Designing a minibinder for a Xanthomonas SinR family protein

Target sequence: MGITPEHTDEYAINGADVSIYMVSYRLKKPGKDYEALVSKIKQIGSPWWQDLESTWLIGHLGNASTIRDVLKVYLEEGDELLVVRVTKKDAAWSGFSAMGSEWLMRNLS

Starting binder, 78 residues: MSKSFSERPFEIFRRIRDQFMKALDALAEAIREAAKNRNKKALKRLARAYFRLLELFRRVQKGFEKIFKAEKKKKKSS

This is the structural model for those sequences.
């Protein structure tokens, strides 16, 4: 008799349920300190990637509207924010660092 | 694995994960509602609560990952 745990290992543990989201913003207040926004992107995303000035890729268990609503707390009026779920296996890139490219290979292929 | 009749760790983790996700979803909805009301004080408090709960969930998740790794080692050693 063997009830084995094989069916639940894969669902919960390895981050297989995590979707990758692109988070991109345009910040309208020159001189404002957006360190809080950056800190919260790193907290809501697991994993996370930034090798562009205003665009992140993040892993997240929830959905795009949750990411938007939580991050809006750290934006000013007039700031722009876009959150898009990224489809894996159809991504291409050029010109990033070796470490940035390795991350993209692991998470977008 | 011991062939005990006790509840498996993966089923326990799934229940805990679902409870955390339900609470996180409720906090996200409360943040949306506070934003509609332009209540900046509530927004800051709710966002702080969201991130504290998220951090707690990730620590619980890491704890279960160690358990699952140990169970895989037991299955390989025989």
């Amino acid at each position: 008799m063997g009830i084995t745990p094989e069916h639940t290992d894969e669902y919960a543990i390895n981050g297989a349920d995590v979707s990758i989201y692109m988070v991109s913003y345009r910040l309208k207040k020159p001189g404002k300190d957006y360190e809080a926004l950056v800190s919260k992107i790193k907290q809501i995303g697991s994993p996370w990637w930034q090798d562009l000035e205003s665009t992140w890729l993040i892993g997240h268990l929830g959905n795009a509207s949750t990411i938007r609503d939580v991050l809006k707390v750290y934006l000013e009026e007039g700031d722009e924010l876009l959150v898009v779920r990224v489809t894996k296996k159809d991504a291409a890139w050029s010109g990033f660092s070796a470490m940035g490219s390795e991350w993209l290979m692991r998470n977008l292929s | 694995m011991s062939k005990s009749f006790s509840e498996r760790p993966f089923e326990i983790f799934r229940r805990i994960r679902d409870q955390f996700m339900k609470a996180l979803d409720a906090l996200a909805e409360a943040i949306r509602e506070a934003a509609k009301n332009r209540n900046k004080k509530a927004l800051k408090r709710l966002a702080r609560a969201y991130f504290r709960l998220l951090e707690l969930f990730r620590r619980v998740q890491k704890g279960f990952e160690k358990i699952f790794k140990a169970e895989k080692k037991k299955k390989k050693s025989s």

The binder lays two helices across a site comprising the target's helical residues Ile44, Thr66, Val70, Val73 and Tyr74 and its loop residues Ile13, Asp17 and Leu61. All structures and binding effects here are modeled estimates, untested by experiment. Each candidate mutates the working design, the best binder so far, and is compared with it.

Problem: How does F51A+K75M affect the predicted favourability of binding?

Solution: It falls sharply, and no reliable pose emerges. In helix 2, Phe51 packs against target Lys40, Gln43, Ile44, Val70 and Tyr74, while Lys75 has no steady partner. Alanine probably leaves that hydrophobic patch underfilled. The starting binder remains the working design.

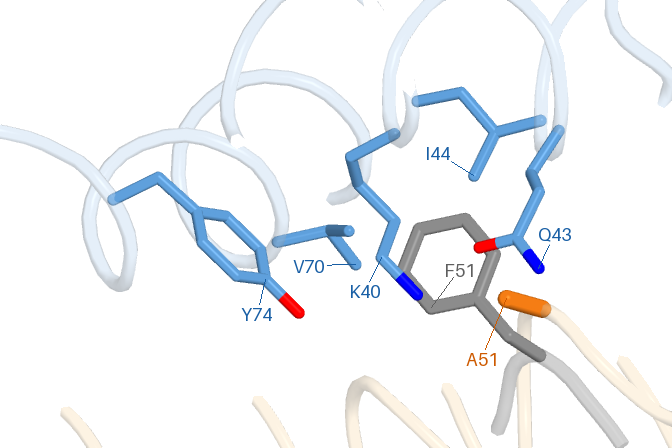
F51A beside target Ile44, Val70 and Tyr74, with the old side chain gray, the new orange and target residues blue. Each close-up shows one of several predicted models, with close polar atoms joined by dashes; the text counts only contacts that most of the models share.

Problem: Does F10A+A47F+K72T leave predicted binding unchanged?

Solution: No, it drops steeply, with placement uncertain. Of these three, only Ala47 consistently touches the target, at Val73. A phenyl ring may be too bulky there. We discard the candidate.

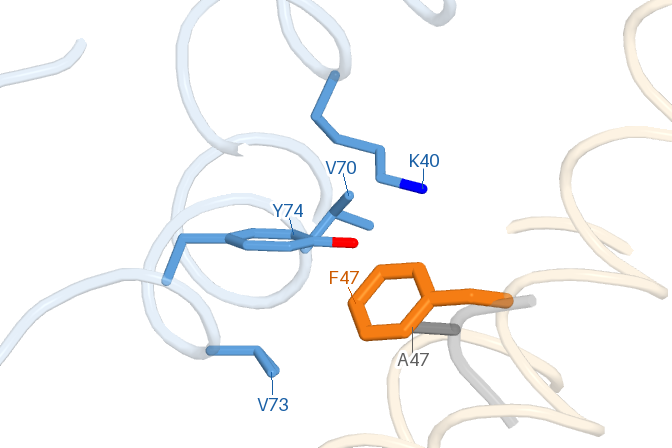
A47F near target Val70, Val73 and Tyr74.

Problem: Is modeled binding enhanced by M21F+I31T+L54F?

Solution: No, it is greatly diminished, so we move on. Met21 originally meets target Leu61, Leu54 meets target Ile44, and Ile31 grazes target Asp69, Val70 and Val73. Without a dependable new pose, we cannot separate added bulk from lost hydrophobicity at 31.

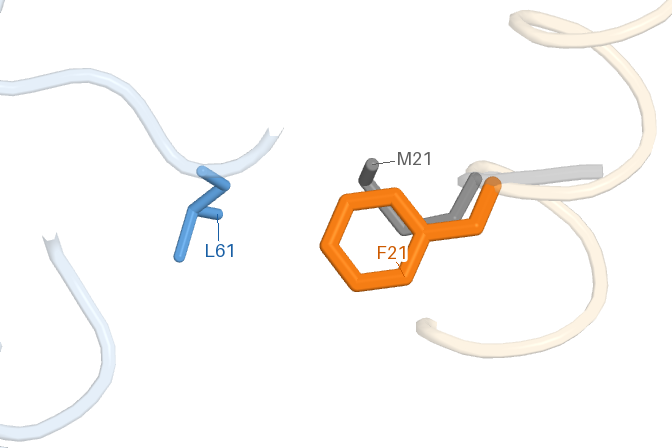
M21F near target Leu61, overlaid on the earlier pose.

Problem: Would you expect F13Y+A47K+L54I to loosen the binder's hold?

Solution: Yes, considerably, and the model finds no settled pose. Phe13, Ala47 and Leu54 contact target Ile13, Val73 and Ile44, respectively, all nonpolar. A long, charged lysine at 47 is a plausible culprit. Nothing is kept.

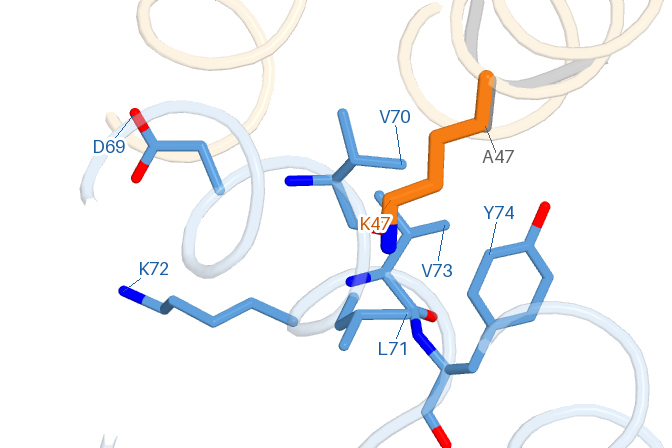
A47K near target Val70 and Val73, overlaid on the earlier pose.

Problem: Suppose we swap in L43D+E65N+F68L. Is that a predicted upgrade?

Solution: No, more of a wash, and the working design stands. Asp43 still rests on target Val73, while Asn65 and Leu68 only brush target Ile13, where their predecessors packed. These contacts seem forgiving.

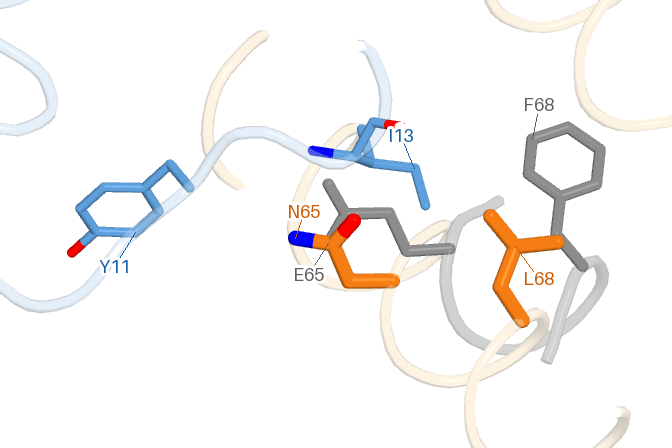
E65N and F68L near target Tyr11 and Ile13.

Problem: What is the computed binding consequence of F13W+R58I+E65D?

Solution: Greatly reduced binding, with no trustworthy pose. Arg58 donates hydrogen bonds to the target backbone at Gln43 and Ile44, which isoleucine's side chain cannot do. Altering residues 13 and 65, both against target Ile13, may contribute. We reject it.

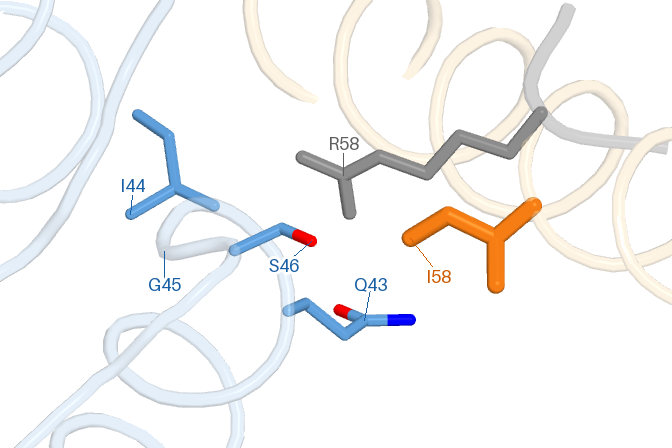
R58I near target Gln43 and Ile44.

Problem: How does predicted binding respond to R32Y+E71D?

Solution: It goes down, and the pose is doubtful. In helix 1, Arg32 forms a salt bridge with target Asp69, though near the like-charged target Arg68. Glu71 has no lasting contact. Lost charge or an awkward ring at 32 could be responsible. Neither mutation stays.

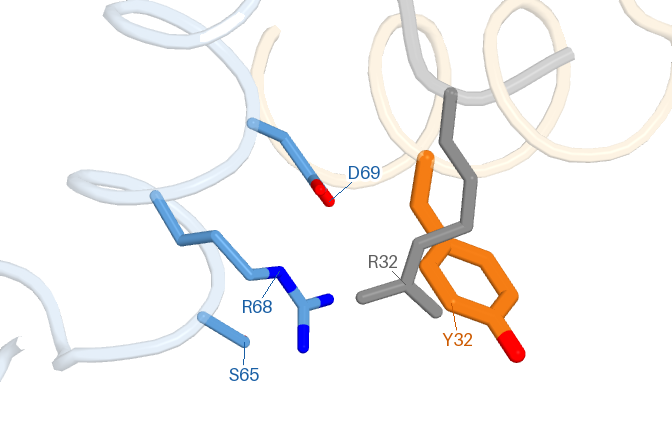
R32Y near target Ser65, Arg68 and Asp69.

Problem: Is computed binding the same after L43D+F51R?

Solution: No, it is far weaker, without a credible pose, and we drop the pair. Since L43D was tolerated earlier, suspicion falls on Arg51, which would push a charge toward target Ile44 and Val70.

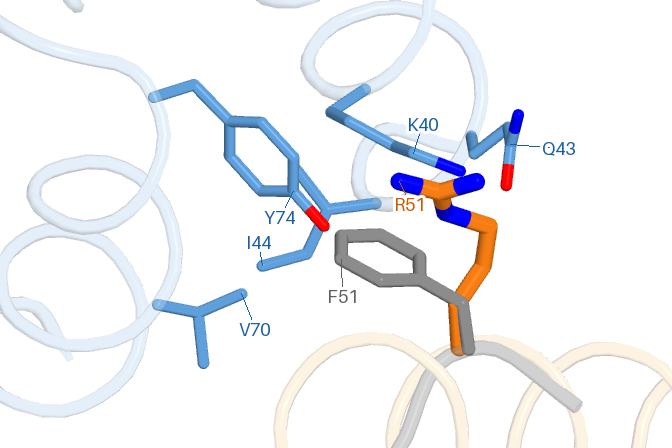
F51R near target Ile44, Val70 and Tyr74, overlaid on the earlier pose.

Problem: Does F51Y+R58K+K75W enhance predicted binding?

Solution: No, it diminishes it severely, leaving the placement unresolved. Tyr51 would bring a hydroxyl to the target's hydrophobic patch, and Lys58 may not reproduce arginine's backbone hydrogen bonds. Position 75 had no stable contact. The starting binder stays.

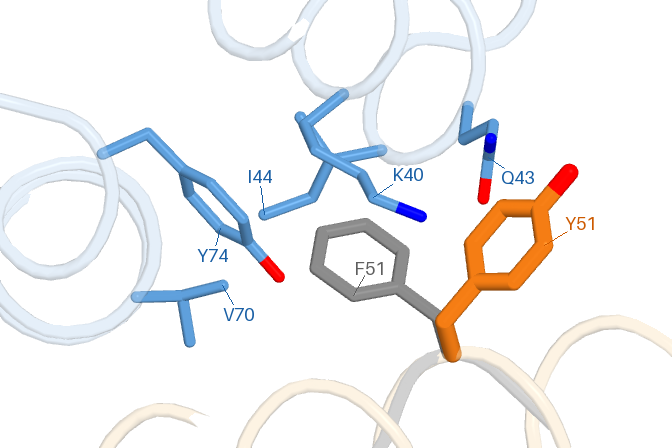
F51Y near target Ile44, Val70 and Tyr74, overlaid on the earlier pose.

Problem: Should A35L+K69R loosen the modeled hold?

Solution: No, it tightens it. Ala35 in helix 1 had no steady contact, but leucine reaches target Asp69 and Lys72, presumably covering their nonpolar stems. Position 69 of the binder stays unengaged, so Leu35 is the likelier contributor, although Phe51 loses target Ile44. This becomes the working design.

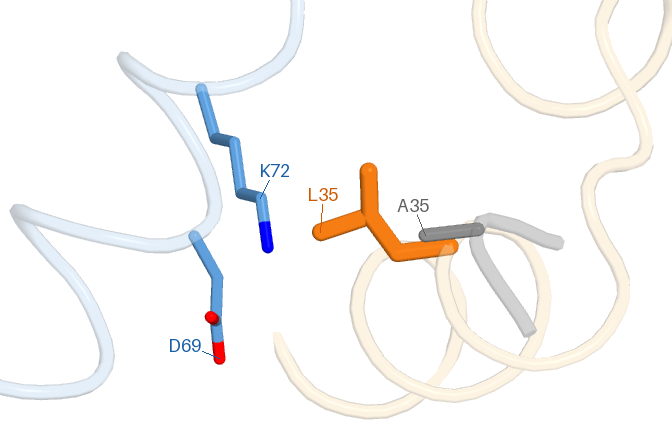
A35L beside target Asp69 and Lys72.

Problem: Would K3P+E55K+R58L be an upgrade for predicted binding?

Solution: No, a major downgrade with no convincing pose, so it goes no further. Neither Lys3 nor Glu55 reliably touches the target, which points toward losing Arg58's hydrogen bonds to the target backbone.

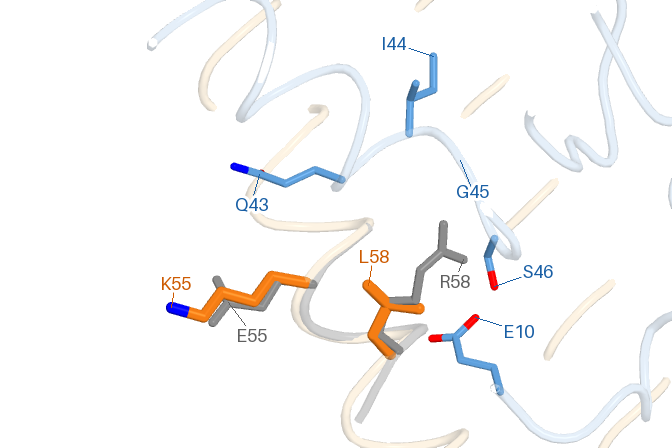
R58L and E55K near target Glu10, Gln43 and Ile44, overlaid on the earlier pose.

Problem: How would you summarise the modeled effect of F51M+F57L+F68I?

Solution: Reduced binding. Met51 gains target Ile44 but loses Tyr74, Leu57 just grazes target Leu61, and Ile68 retreats from target Ile13. Leu35 also loses target Lys72. Shedding three aromatic rings may cost more than Tyr50's new hydrogen bond to target His60 returns. We decline it.

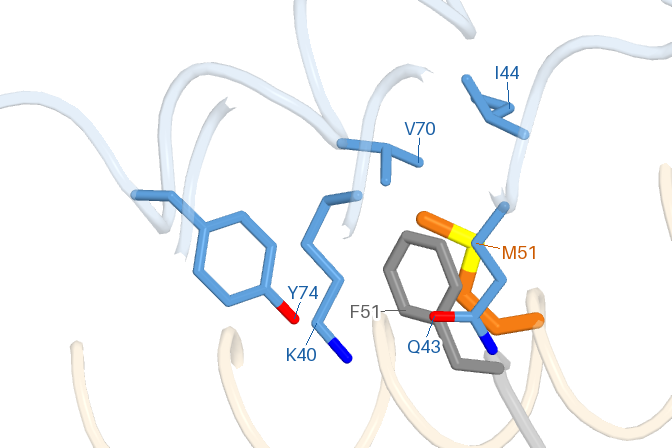
F51M among target Gln43, Ile44, Val70 and Tyr74.

Problem: What does R32G+E65Q do to the computed favourability of binding?

Solution: It is about unaffected, and the working design stays. Gly32 gives up the salt bridge to target Asp69 and a hydrogen bond to target Ser65, while Gln65 still packs on target Ile13. Ile31 now leans on target Asp69, perhaps compensating. The bridge appears dispensable here.

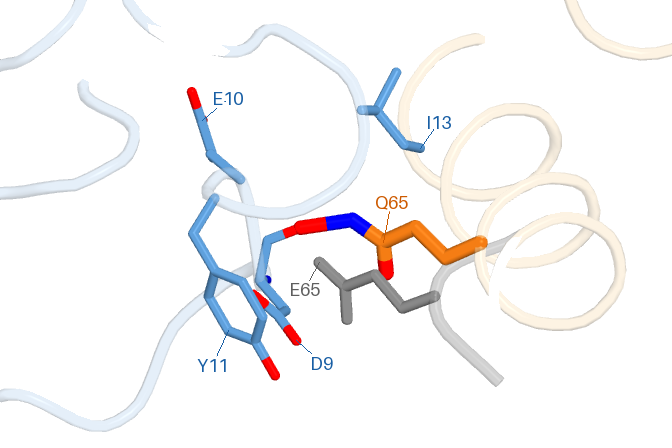
E65Q near target Glu10, Tyr11 and Ile13.

Problem: Does predicted binding hold steady with L43D+A47Y+R58T?

Solution: No, it plunges, and no clear pose remains. Leu43 only skims target Val73, so the likelier liabilities are crowding at 47 and a threonine too short to replace Arg58's hydrogen bonds. We set it aside.

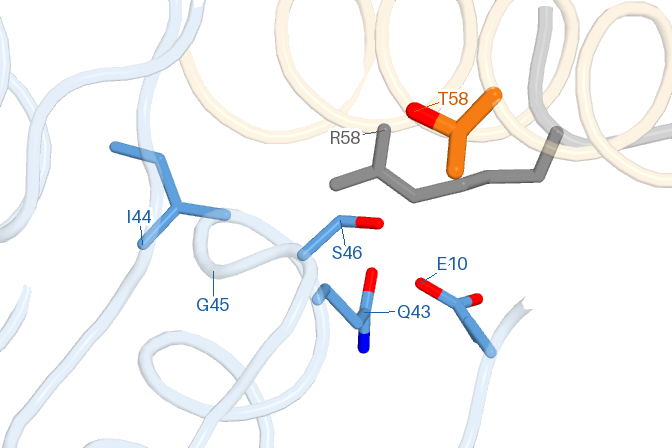
R58T near target Gln43 and Ile44, overlaid on the earlier pose.

Problem: Is binding predicted to be enhanced by A47R+L54K+F68Y?

Solution: No, it is much diminished, with an unreliable pose. Charges replace nonpolar residues facing target Val73 and Ile44, where shedding water would probably be costly. Position 68 faces target Ile13 and has tolerated change before. None carries forward.

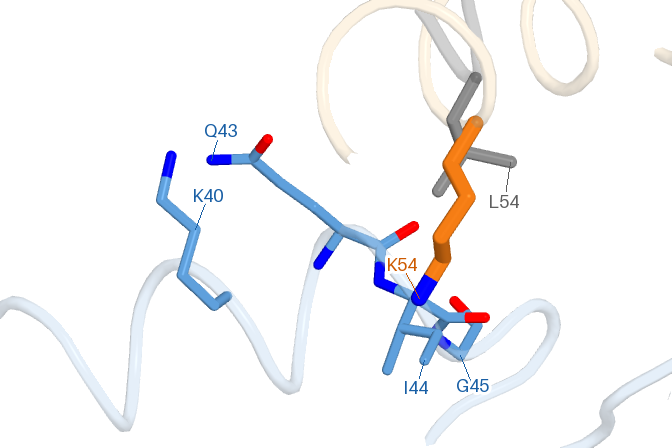
L54K near target Gln43 and Ile44, overlaid on the earlier pose.

Problem: Would you expect a looser hold from M21R+F51I+L54F?

Solution: No, the modeled hold tightens, and we adopt all three. Leu54 hardly touched the target, whereas Phe54 covers target Ile44, Gly45, Ser46, His60 and Leu61. Ile51 keeps phenylalanine's partners and regains target Ile44. Arg21 trades packing on target Leu61 for a hydrogen bond to target Asp17's backbone, and Tyr50 bonds to target His60. L54F appeared in a much weaker candidate earlier, so context evidently matters; perhaps the smaller Ile51 makes room.

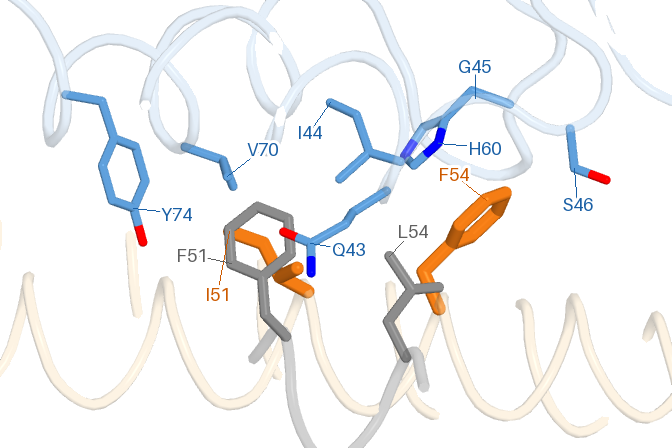
F51I and L54F against target Ile44, Ser46, His60 and Val70.

Problem: Suppose we introduce F10L+A28G+E65Q. Is that a computed upgrade?

Solution: Yes, and it becomes the working design. Glu65 sat near the like-charged target Glu10, whereas neutral Gln65 hydrogen-bonds to target Tyr11's backbone. Leu10 newly brushes target Ile13 and Asp17, Gly28 eases off target Thr66, and Ala47 shifts from target Val73 to Val70. Relieved repulsion may help, but E65Q brought no gain alongside R32G, so the credit remains shared.

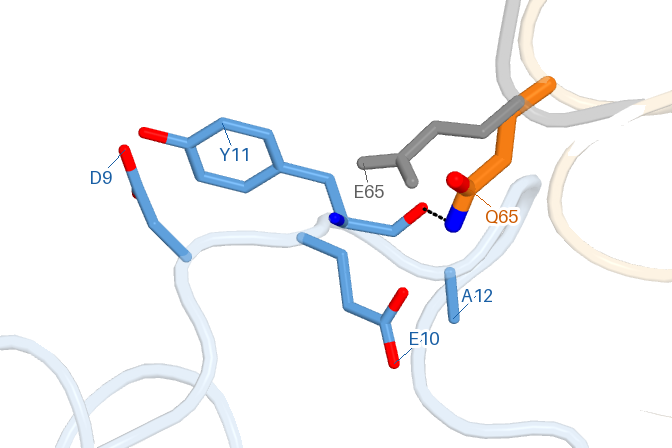
E65Q beside target Glu10 and Tyr11.

That candidate is the best overall, with a confidently modeled interface and far better predicted binding than the start. It carries F10L+M21R+A28G+A35L+F51I+L54F+E65Q+K69R.

Final sequence: MSKSFSERPLEIFRRIRDQFRKALDALGEAIREALKNRNKKALKRLARAYIRLFELFRRVQKGFQKIFRAEKKKKKSS

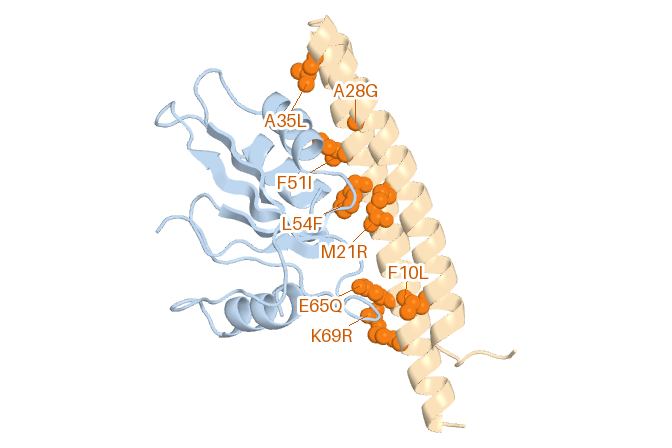
The final complex, with the target pale blue, the binder pale orange and mutated side chains as orange spheres.

What does this target want? The predictions favor a hydrophobic center on helix 2: a small Ala47 against target Val70, Tyr50 bonding to target His60, and Ile51 paired with Phe54 around target Ile44. They favor keeping Arg58, which ends up bonded to target Lys42's backbone. Around this center, Leu24 and Phe57 cover target Leu61, Phe13 covers target Ile13, Arg14 and Arg17 form salt bridges with target Asp17, Leu35 rests on target Asp69, and neutral Gln65 bonds to target Tyr11. Binder positions 43 and 68 appear more flexible.

The predictions discourage enlarging 47, putting alanine or polar groups at 51, placing charge at 54, and replacing Arg58, even with lysine. Because every candidate combines mutations, each of these preferences is an inference.